Q: A lone methionine sits on a loop among the acidic residues of one face of the sensor protein CitS. What does this surface want from an antibody Fv?

Target: AQTHEFSNKLNTISGFLQLGKIDEAVDFIQKERKIQQEWIHFFIERVNDPTVSAVLLGKISQAQELGIDVDIDPSSQLLTPLQERQQELLVTMIGNLLENAFDALLASGIENKKIYISFTDMGDDFIFEVEDNGPGIPPQLMESIFEEGFSTKEGTHRGFGLALVKKAVHELGGAIFLEEGELGGACFVLTIPKHE

Starting Fv: VH: EVQLVESGGGLVQPGGSLRLSCAASGFTFSSYAIHWVRQAPGKGLEWVARISWSGGYTRYADSVKGRFTISADTSKNTAYLQMNSLRAEDTAVYYCARGGFRYPLDYWGQGTLVTVSS VL: DIQMTQSPSSLSASVGDRVTITCRASQSIYSYVAWYQQKPGKAPKLLIYAASSLQSGVPSRFSGSRSGTDFTLTISSLQPEDFATYYCQQYYSWPLTFGQGTKVEIK

Modelled complex:
Amino acid sequence: AQTHEFSNKLNTISGFLQLGKIDEAVDFIQKERKIQQEWIHFFIERVNDPTVSAVLLGKISQAQELGIDVDIDPSSQLLTPLQERQQELLVTMIGNLLENAFDALLASGIENKKIYISFTDMGDDFIFEVEDNGPGIPPQLMESIFEEGFSTKEGTHRGFGLALVKKAVHELGGAIFLEEGELGGACFVLTIPKHE
Amino acid sequence: EVQLVESGGGLVQPGGSLRLSCAASGFTFSSYAIHWVRQAPGKGLEWVARISWSGGYTRYADSVKGRFTISADTSKNTAYLQMNSLRAEDTAVYYCARGGFRYPLDYWGQGTLVTVSS
Amino acid sequence: DIQMTQSPSSLSASVGDRVTITCRASQSIYSYVAWYQQKPGKAPKLLIYAASSLQSGVPSRFSGSRSGTDFTLTISSLQPEDFATYYCQQYYSWPLTFGQGTKVEIK
Repeated sequence: AQTHEFSNKLNTISGFLQLGKIDEAVDFIQKERKIQQEWIHFFIERVNDPTVSAVLLGKISQAQELGIDVDIDPSSQLLTPLQERQQELLVTMIGNLLENAFDALLASGIENKKIYISFTDMGDDFIFEVEDNGPGIPPQLMESIFEEGFSTKEGTHRGFGLALVKKAVHELGGAIFLEEGELGGACFVLTIPKHE
Repeated sequence: EVQLVESGGGLVQPGGSLRLSCAASGFTFSSYAIHWVRQAPGKGLEWVARISWSGGYTRYADSVKGRFTISADTSKNTAYLQMNSLRAEDTAVYYCARGGFRYPLDYWGQGTLVTVSS
Repeated sequence: DIQMTQSPSSLSASVGDRVTITCRASQSIYSYVAWYQQKPGKAPKLLIYAASSLQSGVPSRFSGSRSGTDFTLTISSLQPEDFATYYCQQYYSWPLTFGQGTKVEIK
């Protein structure tokens, strides 16, 4: 139910932006998500895909409700047009990576929870990064976190998020991997070739 | 028109301090990162530091870490490089540039000369 | 740190010549390479980003290419105003690093 309502709100925001109705999109977002106007203007200037913009704004609003501080690298941009399949899968991948970061931070004892996002189209590949200041990935789990059905013995968590991201990015000819980040937590990097 | 103007360079003794400014115009400062890049006389280019908007995310080259501090005042559209414990090898022209991680340095200022000499 | 090894360190060429400058990265950086032109006493100017994309306002005689970790800047027909030092730069990973530069002299 929450997923369907979220999708409907994304479609509404995307629709306003596609029609060039910037004031209506801003008004809707402010009334529904309590997102600061500075974020809305950033995405209008830096992201040319309304659906990707809507997912990112929705996740920033969700992070604020969860007490998680989100920063986006100001040089981030996604101005190169996405094909329909790239858009569909990128939206799914962004959502799952951010939810993974939320889950890791909420399970931690870290007081100042932080996520850093960067993305770029300034190369032959689209690159999208999500970094948190959480506990990171234990070395013994680093090879298995992308396996379908992965979960800890203690949890009943469904192990679909990162496996779904891996499947989606490979369909686009790209890759996902884990890097060492500045914040001390996990840093997931997606690379997606622009060609095709 | 995108412009970046550095100021604050000059002659300083080893161990001294100097603060450089980078005034930006023609773009929304908070939508980009500002970098400092230096060039010693007759030498190549060396990246020094960068700051993201709001000043919350900074990076430094190992050669300056602990001695230099980058900051920004978005209300003045200006970035700063505070240089402490200066050494002779810090002598260079210092450029500020607009860019970011995985984003090229697309606009550069004219540079300001810092000379560290006894 | 990712090392960018640039060659040659200098070259001389005549107006109209085709000039090629190469740069090798010490590890994979995908296409996250920029090329800059620097004239004496001036700041660097971005020419090429993403290994092969031409920056706005840069003449079409400049081009870039990638083969694995090898990157090339080409000037198809050298002009008198192309006298300068050229730098490659990777912007994939911290710290950002530059090649040592190539000085192009016009005969």

A: Every structure and outcome here is predicted; none is measured. Numbering is sequential along each chain, and residues not marked heavy-chain or light-chain belong to the target.

Q: What does heavy-chain S31N with light-chain A50K/Q55E do?

A: The starting Fv has no reliable pose, so the old residues have no assignable contacts. The variant ranks just as poorly and also fails to settle. The start remains the template, the design that receives the next mutations.

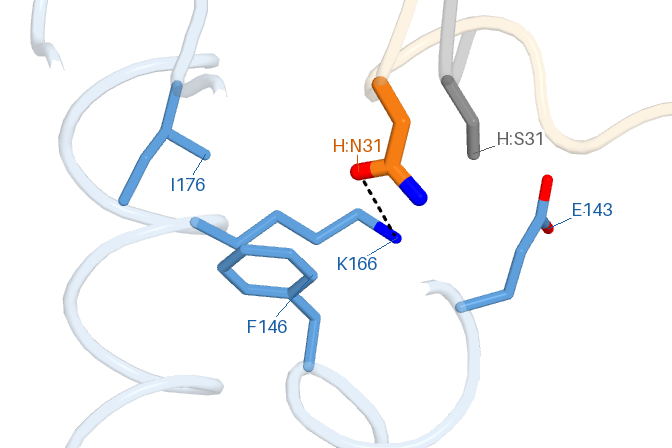
Heavy-chain S31N with E143, F146, K166 and I176, the old binder overlaid on the new pose (old side chain gray, new orange, target blue). Dashes in these pictures mark polar contacts in a single prediction; only those that persist from model to model count as bonds in the text.

Q: And heavy-chain S31N/A33H?

A: Neither CDR-H1 position has a defined partner beforehand. This variant ranks far better and becomes the template. Heavy-chain N31 hydrogen-bonds through its backbone to R46, while heavy-chain H33 rests against D73 and hydrogen-bonds to it. Histidine can donate a hydrogen bond to a carboxylate, which may anchor the pose, though neither mutation is isolated here.

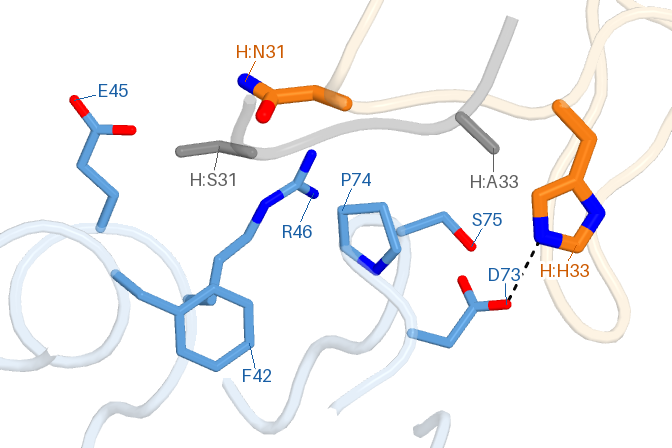
Heavy-chain S31N/A33H with R46, D73, P74 and S75.

Q: What about heavy-chain W53P/G55K with light-chain Q55E?

A: Heavy-chain G55 grazes D71, and the others make no lasting contact. Predicted affinity is about unchanged, so the template stays. The lysine forms a salt bridge with D71, but heavy-chain S54 leaves P74.

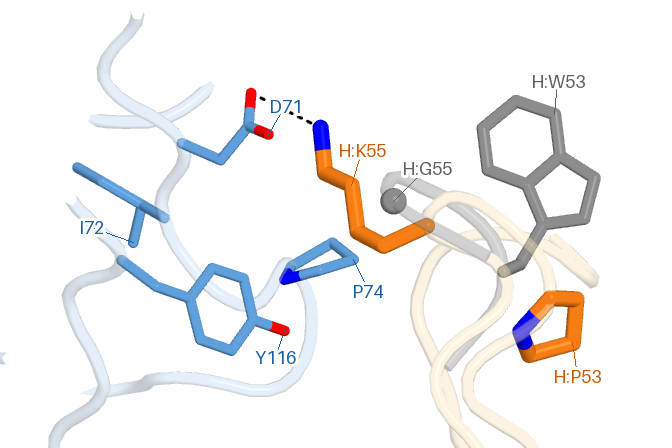
Heavy-chain W53P/G55K with D71, I72, P74 and Y116.

Q: How does heavy-chain H33Y fare?

A: The histidine touches and hydrogen-bonds to D73. With tyrosine, the variant ranks worse. Both interactions survive, but heavy-chain S54 loses P74 and heavy-chain R59 loses its hydrogen bond to the E180 backbone. Perhaps the larger ring nudges CDR-H2 aside.

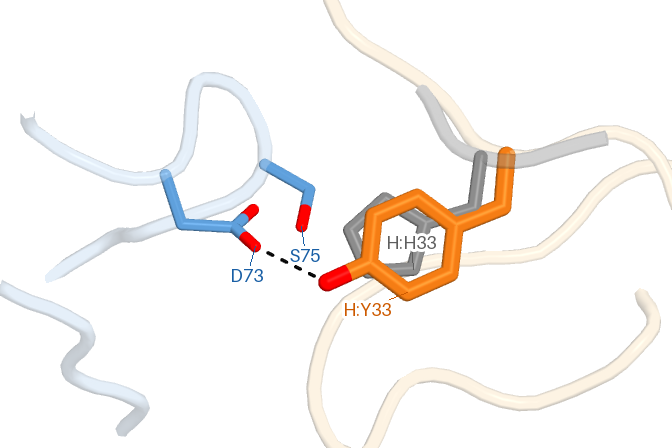
Heavy-chain H33Y with D73 and S75.

Q: And heavy-chain F101W, in CDR-H3?

A: The phenylalanine lies across strand residues S118, F119, T120, I127 and E129, its backbone bonded to S75. The variant ranks about level and is not kept. Tryptophan retains those contacts, reaches D73 and hydrogen-bonds to E129. Other heavy-chain contacts with D73, P74 and E180 disappear, possibly offsetting the gain.

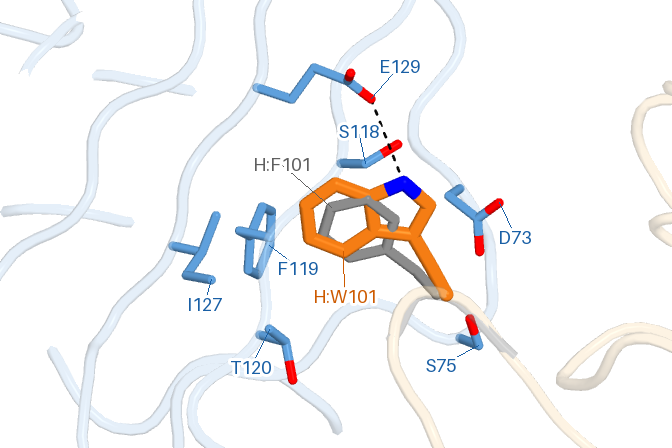
Heavy-chain F101W with D73, S118, F119, T120, I127 and E129.

Q: What happens with heavy-chain H33A/Y103H/L105F?

A: The histidine holds D73, the tyrosine rests on the loop methionine, M122, and the leucine has no steady partner. This is probably a poorer predicted binder. None of the replacements keeps contact with the target, the pose shifts, and heavy-chain R50 and Y57 lose E182. No single mutation can be blamed.

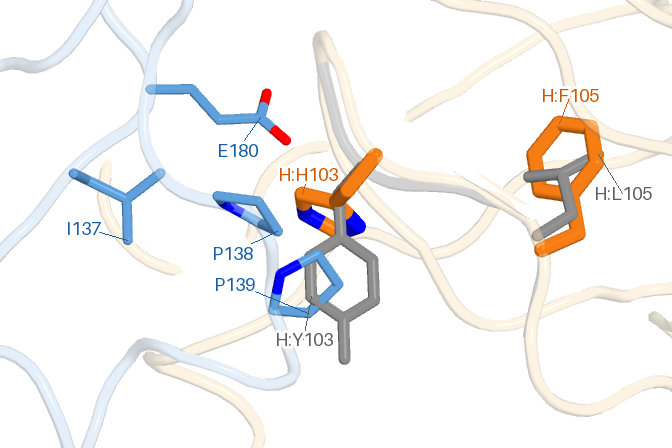
Heavy-chain Y103H/L105F with I137, P138, P139 and E180, the old binder overlaid on the new pose.

Q: And heavy-chain H33A/I34M?

A: Only the histidine has a stable partner, D73. The variant scores far below the template and has no dependable pose. Both variants that restore this alanine disturb the pose, suggesting that the histidine is an anchor, although each carries other mutations.

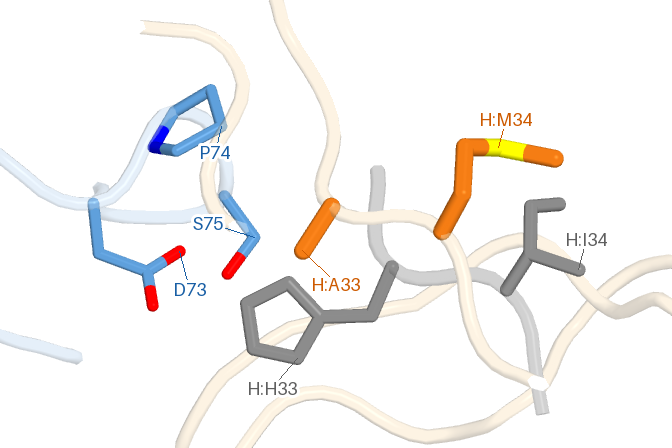
Heavy-chain H33A/I34M with D73, P74 and S75.

Q: What does heavy-chain W53P/G55K do by itself?

A: In CDR-H2, the tryptophan has no regular contact and the glycine just brushes D71. Predicted affinity increases, making this the template. Lysine lies against D71 in a salt bridge, a plausible benefit on an acidic surface, though the proline may help shape the loop without contacting the target. The earlier version differs only by light-chain Q55E, which apparently cancels the gain for reasons the contacts do not explain.

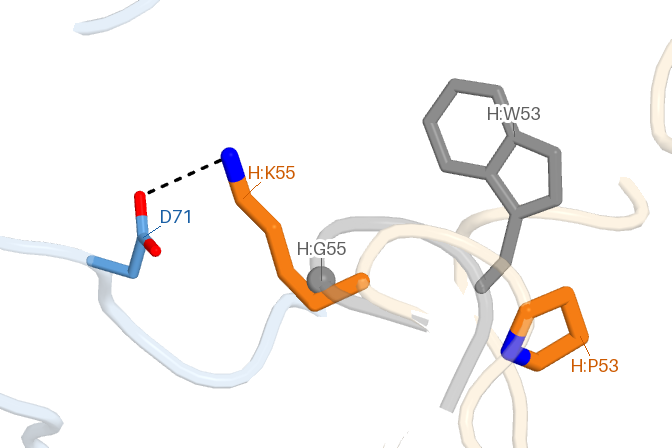
Heavy-chain W53P/G55K with D71.

Q: How about light-chain Y49W?

A: This framework tyrosine sits against M122. The ranking hardly moves, and the template stands. Tryptophan also meets M122. Elsewhere, new contacts with D71, F177 and E179 may be balanced by lost bonds to E180 and D124.

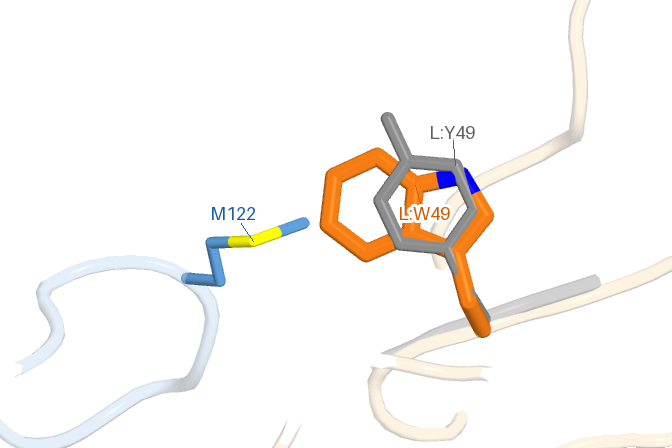
Light-chain Y49W with M122.

Q: And heavy-chain Y103W with light-chain L96R?

A: The tyrosine touches M122, while the CDR-L3 leucine has no consistent contact. By the model, this variant is about as likely to bind, and it is not carried forward. Tryptophan keeps M122, reaches R46 and Q77, and hydrogen-bonds to the S75 backbone; arginine finds no partner. The extra contacts bring no evident benefit.

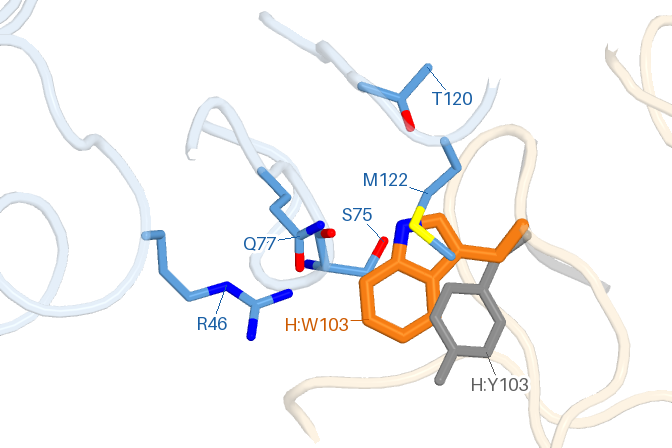
Heavy-chain Y103W with R46, S75, Q77 and M122.

Q: What about heavy-chain F101Y?

A: The phenylalanine covers the strands, touching E129 without bonding to it. Tyrosine gives a better predicted binder, which becomes the template. It keeps most of the packing, apart from I127, and hydrogen-bonds to E129, while heavy-chain S54 regains P74. Tryptophan also bonds to E129, so the advantage may lie in making that bond with a smaller ring.

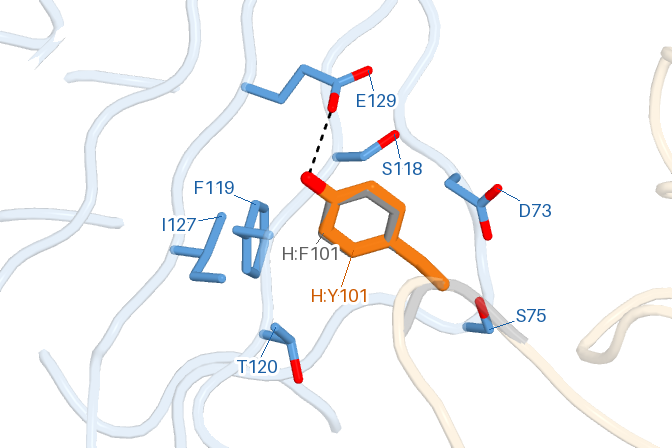
Heavy-chain F101Y with S75, S118, F119, T120 and E129.

Q: And heavy-chain Y103W alone?

A: The tyrosine's partner is still M122. This variant scores slightly below the template. Tryptophan keeps that contact and bonds to the S75 backbone, so the contacts leave the small drop unexplained.

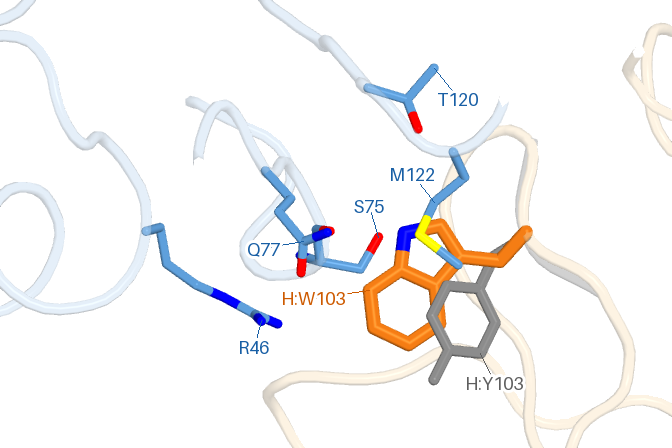
Heavy-chain Y103W with S75, T120 and M122.

Q: How does heavy-chain N31A/Y57R do?

A: The asparagine now shares a backbone hydrogen bond with S75, and the tyrosine lies against Y116, E182 and L183. Predicted affinity decreases. Alanine's backbone bonds to R46 instead, while arginine forms salt bridges with E131 and E182 but loses L183. Charge pairing may not replace the ring's fit, though either mutation could be responsible.

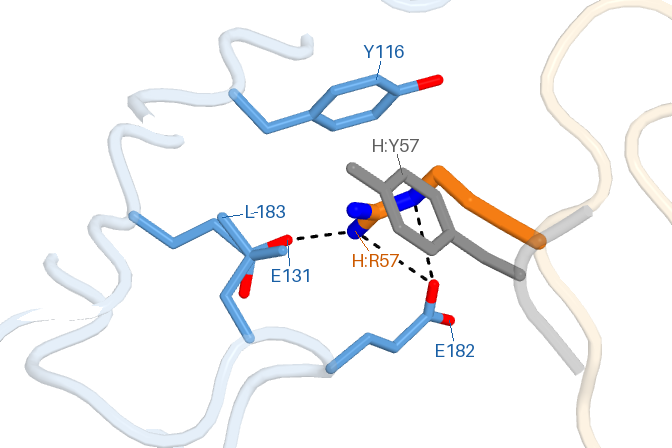
Heavy-chain Y57R with Y116, E131, E182 and L183.

Q: What about heavy-chain N31D/Y103W?

A: The old residues contact the S75 backbone and M122, respectively. The variant ranks about the same, leaving the template in place. Aspartate preserves the backbone bond but sits near the like charge of E45, and tryptophan touches S75 and M122.

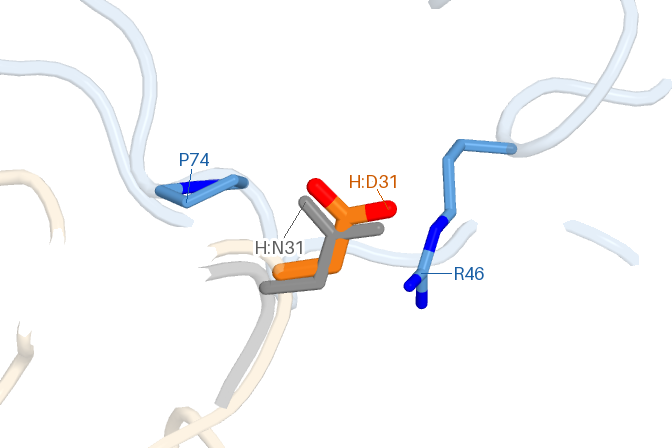
Heavy-chain N31D with R46 and P74.

Q: And heavy-chain N31D alone?

A: Again the asparagine starts with its backbone bond to S75. Predicted affinity holds about steady, and the mutation is not kept. Aspartate retains that bond and adds a salt bridge with R46, perhaps offset by nearby E45 or by heavy-chain S54 losing P74.

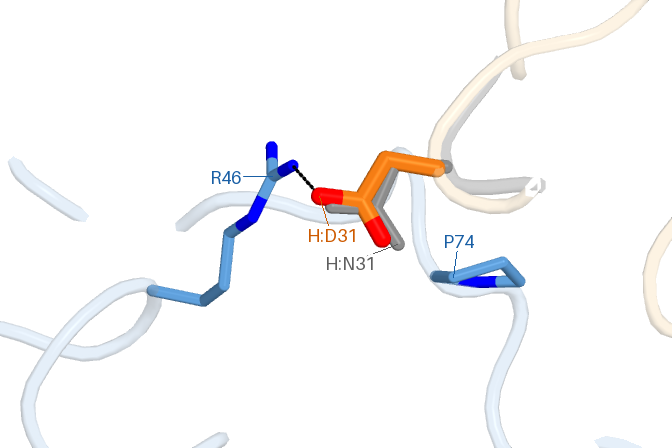
Heavy-chain N31D with R46 and P74.

Q: Which design ranks best overall?

A: The one carrying heavy-chain S31N/A33H/W53P/G55K/F101Y. It ranks far better than the start and has a confidently predicted interface.

Its sequence: VH: EVQLVESGGGLVQPGGSLRLSCAASGFTFSNYHIHWVRQAPGKGLEWVARISPSKGYTRYADSVKGRFTISADTSKNTAYLQMNSLRAEDTAVYYCARGGYRYPLDYWGQGTLVTVSS VL: DIQMTQSPSSLSASVGDRVTITCRASQSIYSYVAWYQQKPGKAPKLLIYAASSLQSGVPSRFSGSRSGTDFTLTISSLQPEDFATYYCQQYYSWPLTFGQGTKVEIK

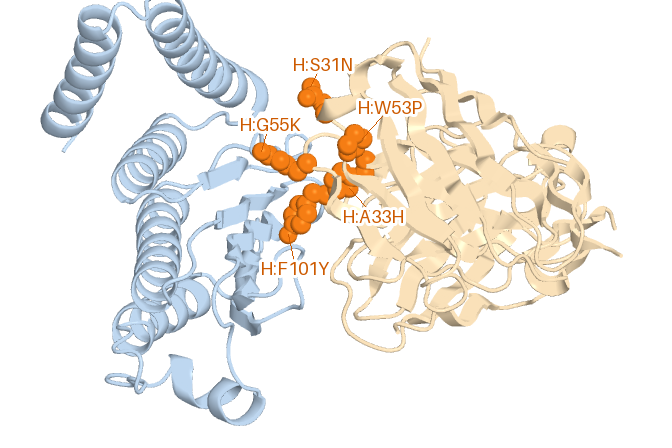
The whole final complex, with the target pale blue, the binder pale orange and side chains that differ from the start as orange spheres.

Q: So what does this target want?

A: The predictions favor hydrogen-bonding rings of modest size facing its carboxylates: heavy-chain H33 at D73 and heavy-chain Y101 at E129. Around them, they favor positive charges, with heavy-chain K55 at D71 (introduced together with heavy-chain P53), heavy-chain R50 and R59 at E182, and heavy-chain R102 at E129 and E179.

Aromatic side chains supply much of the packing. Heavy-chain Y57 covers Y116 and L183, heavy-chain Y103 and light-chain Y49 meet M122, and light-chain Y30, Y32 and Y92 cover the patch around D125 and I127. That last group and the arginines are never varied, so their roles rest on modelled contacts alone.

The predictions argue against alanine or tyrosine at heavy-chain 33, the heavy-chain N31A/Y57R pair, and light-chain Q55E. They also give no reason to enlarge the interface rings to tryptophan, which can add contacts without raising predicted affinity.